The target was a DsrE/DsrF/TusD sulfur relay family protein from Succinimonas.

Target sequence: MKFLVLMTMPPYGDSRLKPACDFIAAVLEKGHELSIFFLADGVWNALKTISPASDEWHPLQFFQKCSESAELFYCEAAGARRGVTPESAASFFRMSSLAELSDLSVRSDRLVVF

Starting antibody Fv, with each chain numbered sequentially: VH: EVQLEQSGAELMKPGASVKISCKATGYKLTSYYMEWIKQRPGHSLEWIGEIKPSNGRAYYNEKVKGKVTFTADASSNTAYMQLSSLTSEDSAVYYCARWRTAFDYWGQGTTLTVSS VL: DIELTQSPATLSVTPGDSVSLSCRASQSILDSLHWYQQKSHESPRLLIKYASNLMSGIPSRFSGSGSGTDFTLSINSVETEDFGVYFCQQNFIFPFTFGGGTKLDIK

Predicted starting complex, target first:
Amino acid sequence: MKFLVLMTMPPYGDSRLKPACDFIAAVLEKGHELSIFFLADGVWNALKTISPASDEWHPLQFFQKCSESAELFYCEAAGARRGVTPESAASFFRMSSLAELSDLSVRSDRLVVF
Amino acid sequence: EVQLEQSGAELMKPGASVKISCKATGYKLTSYYMEWIKQRPGHSLEWIGEIKPSNGRAYYNEKVKGKVTFTADASSNTAYMQLSSLTSEDSAVYYCARWRTAFDYWGQGTTLTVSS
Amino acid sequence: DIELTQSPATLSVTPGDSVSLSCRASQSILDSLHWYQQKSHESPRLLIKYASNLMSGIPSRFSGSGSGTDFTLSINSVETEDFGVYFCQQNFIFPFTFGGGTKLDIK
């Protein structure tokens, strides 16, 4: 089964992040296909300069592991408004568009929005 | 069964332009990024850039901006790299490679020789 | 740009020896490092992705380890087919970069 997960929350300060990541981990554990698309403030999860304390959540470590078997995209327009570009994002997040999101959603079995 | 077949060797004069092709078989070109890599004799590999074939968006290494153009043709399942204003520094083997979390399939390489 | 430094540049061994090849990144790249083998007159072949994930069809004598800045490719009991050049490559940030390579030669 192919899942598409939309992430709209930033890496810190939003209680939706943990349930979304728990869902993602469960989808991958069951061996489903997965794409993750970052929108709005969610694009900040892609910043390569995120530098948390050693005992804090590190979004790049989680999403880098996801990228071993899932494709990760961020919205170009949302990124531009927030300083997220191919130069400032970790490269395992690929710049995409809402038009490409629409195409991806048609090819997916389940769409889940967080 | 995935294969990337590149066009044959090229011998070119300085100042000319050349277009190298990379035909994919065993998968749809539009499903994955296509990467281009340069290797001069006895040197390491140098990443040139990538194209998303589904929409033609390309990202180039800053070192090659203005020299290189990527295109893709979904109907022929073929990606292209054009090099312009050739110099002897462009003499190398050029590879196309598919990106799926890493460079998992590579073309056989296209040797370009630029000689006066 | 992230610089990847491979050492040694050349490693001469007898078949049956076990070897380790080093790749060091100029800054942390988490686990975003891949290893390729290139034999003479051939295109590169992906051996290991994300530091330690062995690709299907690659012999189990190959293994990878490391994280952050220091990475190692290990070959247990080198076979004659293993001679060639080994490259590391990072995909943490653009531009993607390769190490200078380690040549594995017969002694």

All structures and binding outcomes here were predicted by computation rather than measured.

## Step 1: heavy Y33W

With heavy Y33W, recognition of the target was predicted to deteriorate sharply. The CDR-H1 tyrosine had rested against target R94, whereas the tryptophan variant could not be placed reliably. The larger ring may not have fitted. The starting design was retained.

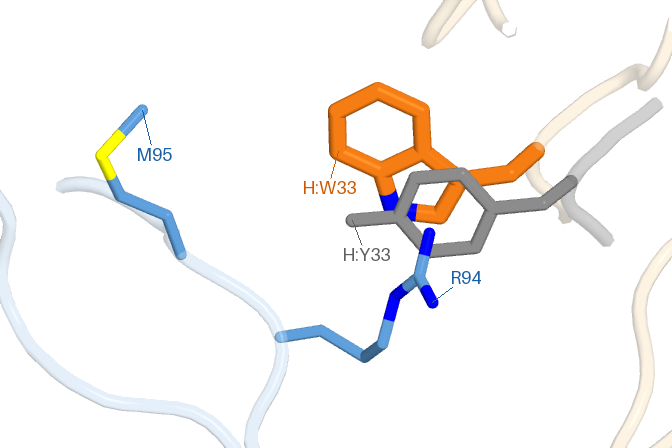
Heavy Y33W near target R94 and M95, with the old side chain gray, the new one orange and target residues blue. Only one of the repeated predictions is pictured each time, with dashes for its possible hydrogen bonds; the text goes by what most predictions agree on, which may be fewer bonds.

## Step 2: heavy N55Y

Heavy N55Y was modelled as beneficial for binding relative to the starting design. In CDR-H2, the asparagine had hydrogen-bonded to target E100. Tyrosine instead bonded to target E76 and lay along M95, S96 and S97, while heavy S54 took over the bond to E100. The ring's broader coverage probably helped, and this became the best design so far.

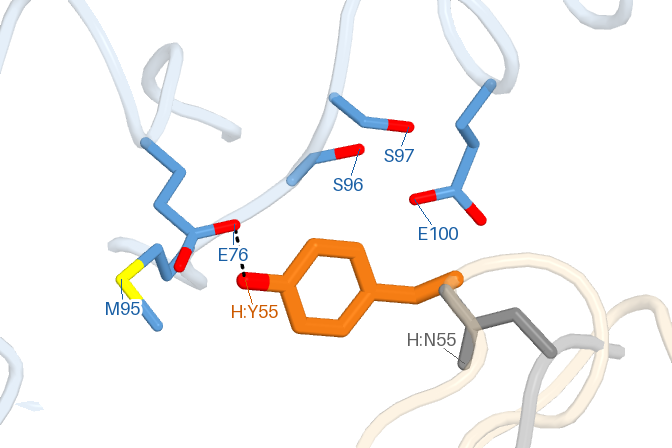
Heavy N55Y with target E76, M95, S96, S97 and E100.

## Step 3: heavy Y33E

Much weaker binding was computed for heavy Y33E. Glutamate formed a salt bridge with target R94, but gave up the ring's packing there and a hydrogen bond to the target M95 backbone. Among other shifts, heavy Y59 lost its bond to target E87. Charge pairing apparently could not replace the tyrosine's fit, and Y33 stayed.

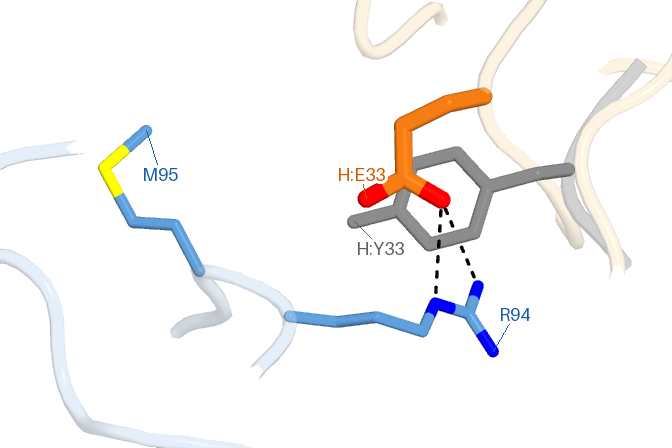
Heavy Y33E with target R94 and M95.

## Step 4: light F96Y

Light F96Y was tried, and modelled binding dropped. The CDR-L3 phenylalanine had only grazed target S91 and R94; tyrosine added a hydrogen bond to R94. That bond may not have repaid the cost of removing water from the hydroxyl. The mutation was discarded.

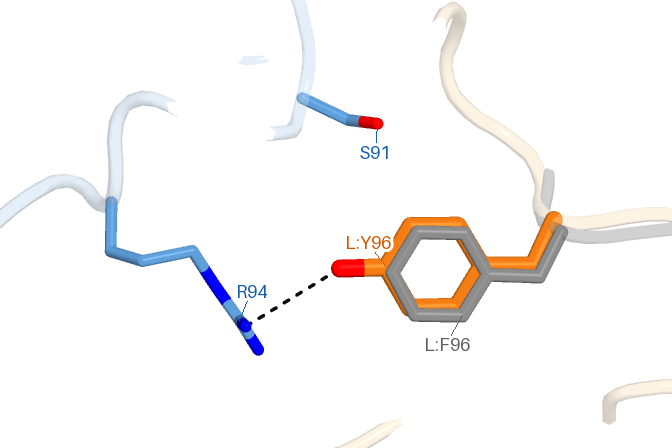
Light F96Y with target S91 and R94.

## Step 5: heavy R57N

With heavy R57N, recognition was expected to deteriorate. The CDR-H2 arginine had formed a salt bridge with target E76, while the shorter, neutral asparagine merely brushed target M95. Losing the charge pair was the likely cause, and arginine was kept.

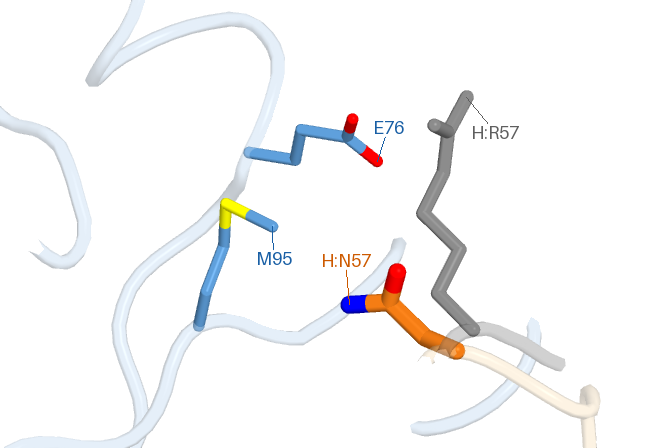
Heavy R57N with target E76 and M95.

## Step 6: light L30D

Light L30D was predicted to be highly detrimental relative to the best design so far. The CDR-L1 leucine had nestled against target L60, Q61 and Q64, and the variant gave no dependable binding arrangement. A short, charged side chain probably suited this partly nonpolar patch poorly. Leucine stayed.

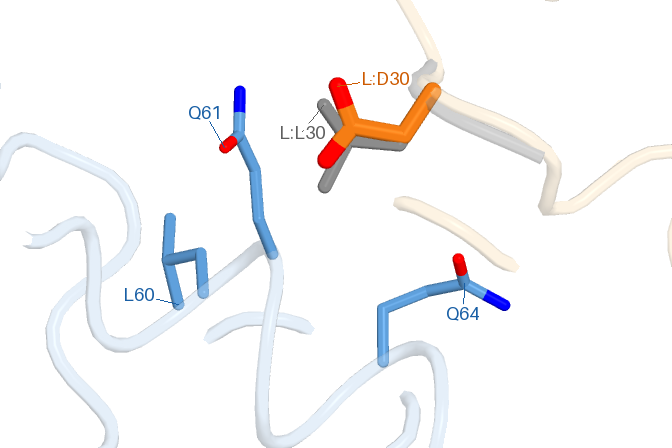
Light L30D, overlaid on the earlier design's pose, with target L60, Q61 and Q64.

## Step 7: heavy R57K

Essentially unaltered binding was computed for heavy R57K. Lysine preserved the salt bridge with target E76 and also lay against that residue. Together with step 5, this suggested that a long, positive side chain mattered more than arginine specifically. The mutation was not carried forward.

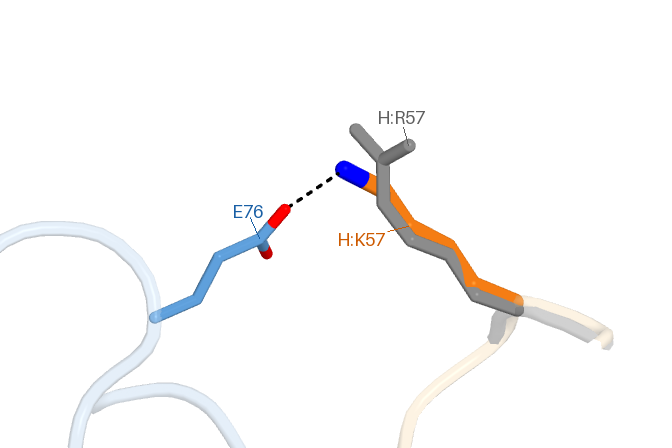
Heavy R57K with target E76.

## Step 8: heavy K52Y

Heavy K52Y was tried, and predicted binding fell. Tyrosine kept the CDR-H2 lysine's packing against target E100 but lost its salt bridge. Heavy R57 gained a bridge to E100, while heavy S54 and Y55 lost their hydrogen bonds to the target. The rearrangement apparently fell short of compensating, and lysine was retained.

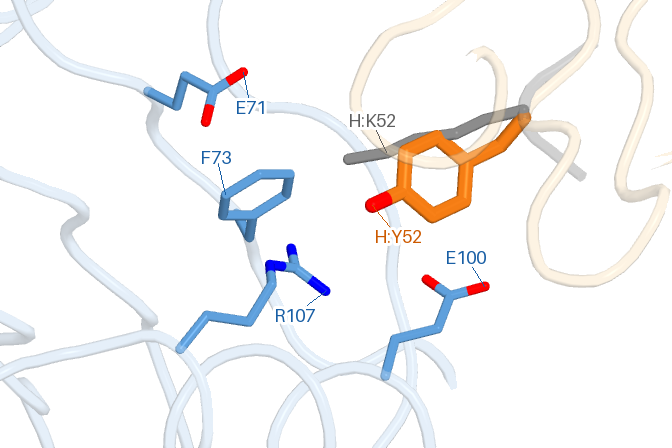
Heavy K52Y with target E71, F73, E100 and R107.

## Step 9: light F94E/F96N

With light F94E/F96N, recognition was predicted to deteriorate greatly. In CDR-L3, F94 had rested on target S91, and F96 had skimmed target S91 and R94. The variant could not be positioned with confidence. Replacing both rings with polar groups may have undermined the loop's packing, though neither mutation was tested alone. Both were dropped.

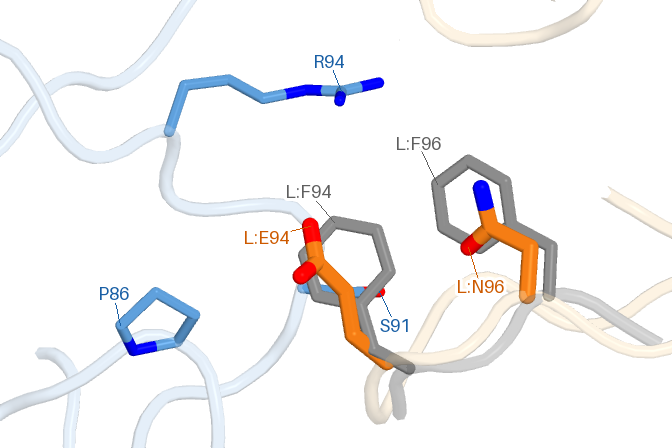
Light F94E/F96N with target P86, S91 and R94.

## Step 10: heavy S54R

Heavy S54R was modelled as beneficial relative to the best design so far. The CDR-H2 serine's hydrogen bond to target E100 gave way to arginine packing against target R107, despite their like charges. Heavy Y55 traded its contacts with target E76, M95 and S96 for packing against E100 and a hydrogen bond to D103. Heavy R57 gained a salt bridge with target E100.

Arginines can stack, and nearby acidic residues may have offset the repulsion. The mutation was carried forward alongside heavy N55Y.

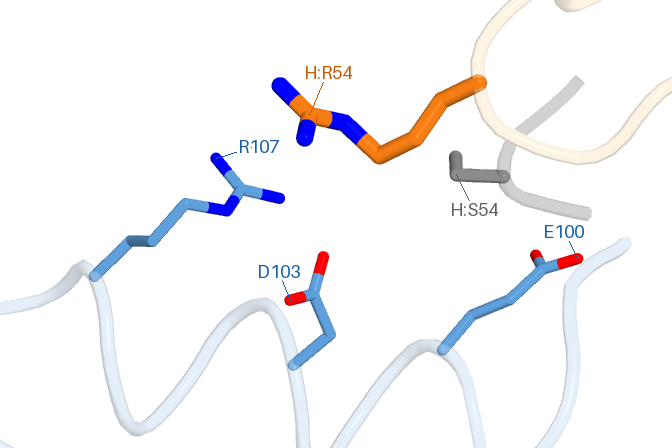
Heavy S54R with target E100, D103 and R107.

## Step 11: light L30H/F94W

Far weaker binding was computed for light L30H/F94W. Leucine had contacted target L60, Q61 and Q64, and phenylalanine target S91 and R94. No reliable complex emerged for the variant, so histidine's polarity, tryptophan's bulk or both could have been responsible. Neither was kept.

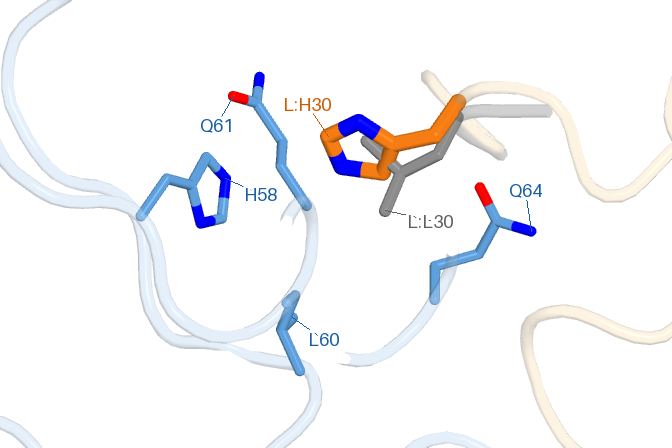
Light L30H, overlaid on the earlier design's pose, with target H58, L60, Q61 and Q64.

## Step 12: heavy R57T/light N91D

Heavy R57T/light N91D was tried, and modelled binding dropped steeply. Threonine lost the arginine's salt bridges with target E76 and E100. In CDR-L3, aspartate preserved the backbone hydrogen bond to target S91. The lost bridges were a plausible cause, consistent with step 5, but the added negative charge may also have contributed. The pair was discarded.

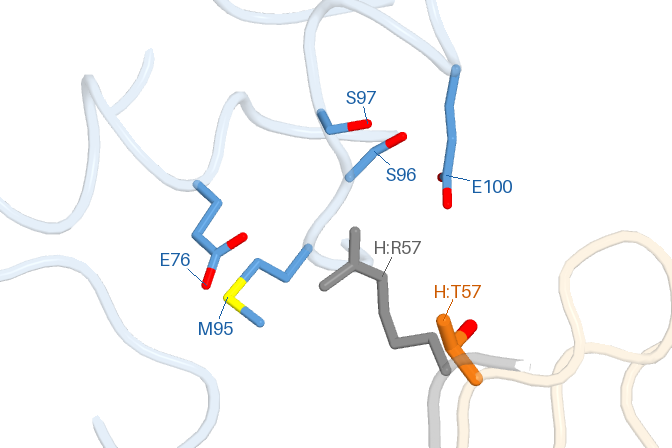
Heavy R57T with target E76, M95, S96, S97 and E100.

## Step 13: heavy Y59H/light N91T

With heavy Y59H/light N91T, recognition was expected to remain about the same. In CDR-H2, histidine lost the tyrosine's hydrogen bond to target E87 and most of its contact with P86. Light T91 kept the backbone bond to target S91. The tyrosine's contacts thus seemed dispensable, unless threonine had compensated. The best design so far was unchanged.

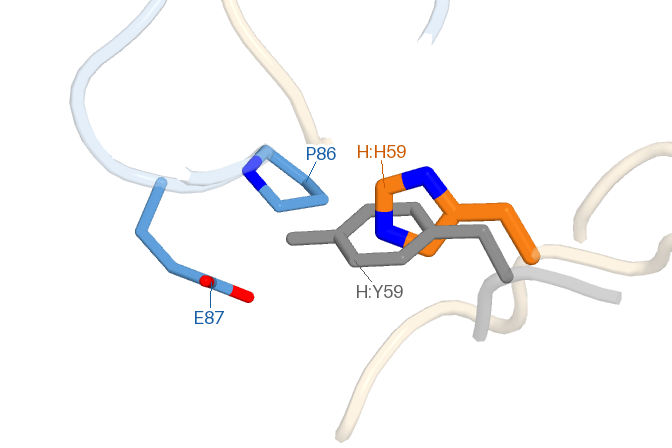
Heavy Y59H with target P86 and E87.

## Step 14: light N53K/N91H

Light N53K/N91H was predicted to benefit binding relative to the best design so far. In CDR-L2, asparagine had scarcely reached target E68, whereas lysine formed a salt bridge with it. Light H91 maintained the backbone bond to target S91. The new charge pair offered an explanation, but the mutations' effects could not be separated. Both were carried forward.

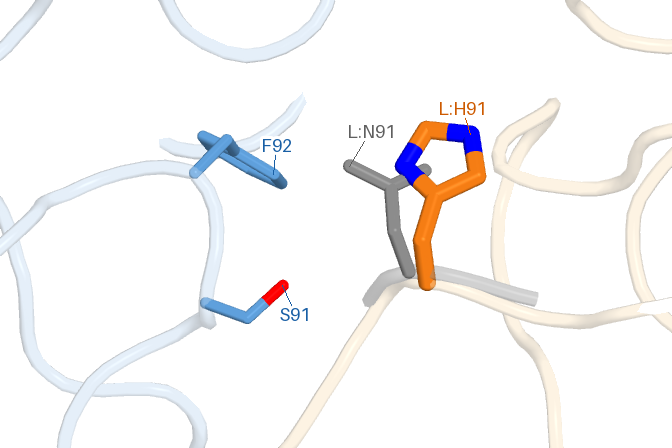
Light N91H with target S91 and F92.

## Step 15: heavy T101N/light F94Y

Weaker binding was computed for heavy T101N/light F94Y. In CDR-H3, asparagine kept the threonine's contact with target E68 and added a hydrogen bond to the target S67 backbone. Light Y94 stayed against target S91 but exchanged R94 for P86. These contacts did not explain the decline. Neither mutation was kept.

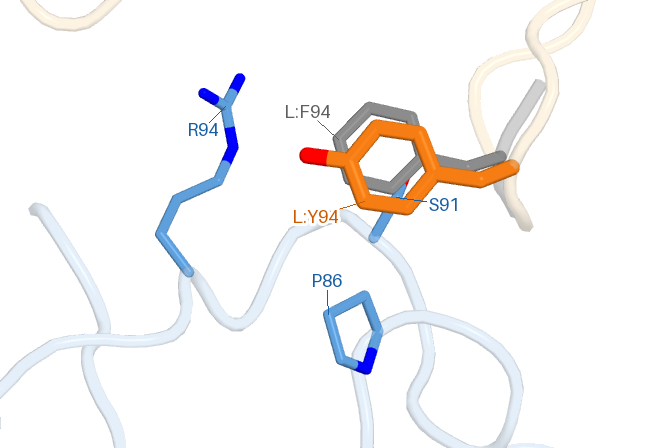
Light F94Y with target P86, S91 and R94.

## Final design and target preferences

The best design overall carried heavy S54R/N55Y and light N53K/N91H. Its interface was modelled confidently, and its predicted binding was far better than the starting design's.

Final sequences: VH: EVQLEQSGAELMKPGASVKISCKATGYKLTSYYMEWIKQRPGHSLEWIGEIKPRYGRAYYNEKVKGKVTFTADASSNTAYMQLSSLTSEDSAVYYCARWRTAFDYWGQGTTLTVSS VL: DIELTQSPATLSVTPGDSVSLSCRASQSILDSLHWYQQKSHESPRLLIKYASKLMSGIPSRFSGSGSGTDFTLSINSVETEDFGVYFCQQHFIFPFTFGGGTKLDIK

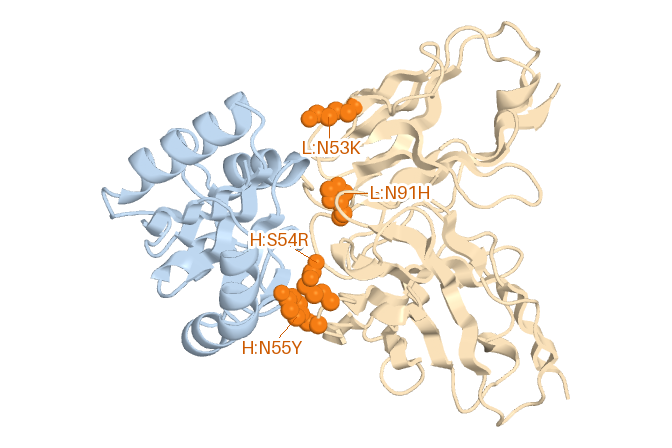
The final complex, with the target pale blue, the binder pale orange and side chains that differ from the start as orange spheres.

The predictions favored long, positive side chains facing the target's glutamates: arginine or lysine at heavy 57 for E76, and possibly lysine at light 53 for E68. Lysine also outperformed tyrosine at heavy 52, although its bridge to target E100 was absent from the final model. Heavy R54 and Y55 suited the target patch of E100, D103 and R107.

For packing, they favored tyrosine at heavy 33 against target R94, leucine at light 30 against target L60, and phenylalanines at light 94 and 96 near target S91. Light 91 kept its backbone bond with every side chain tried. The changes to avoid were removing the positive charge at heavy 52 or 57 and making those packing residues larger or more polar, even when that added a hydrogen bond or salt bridge.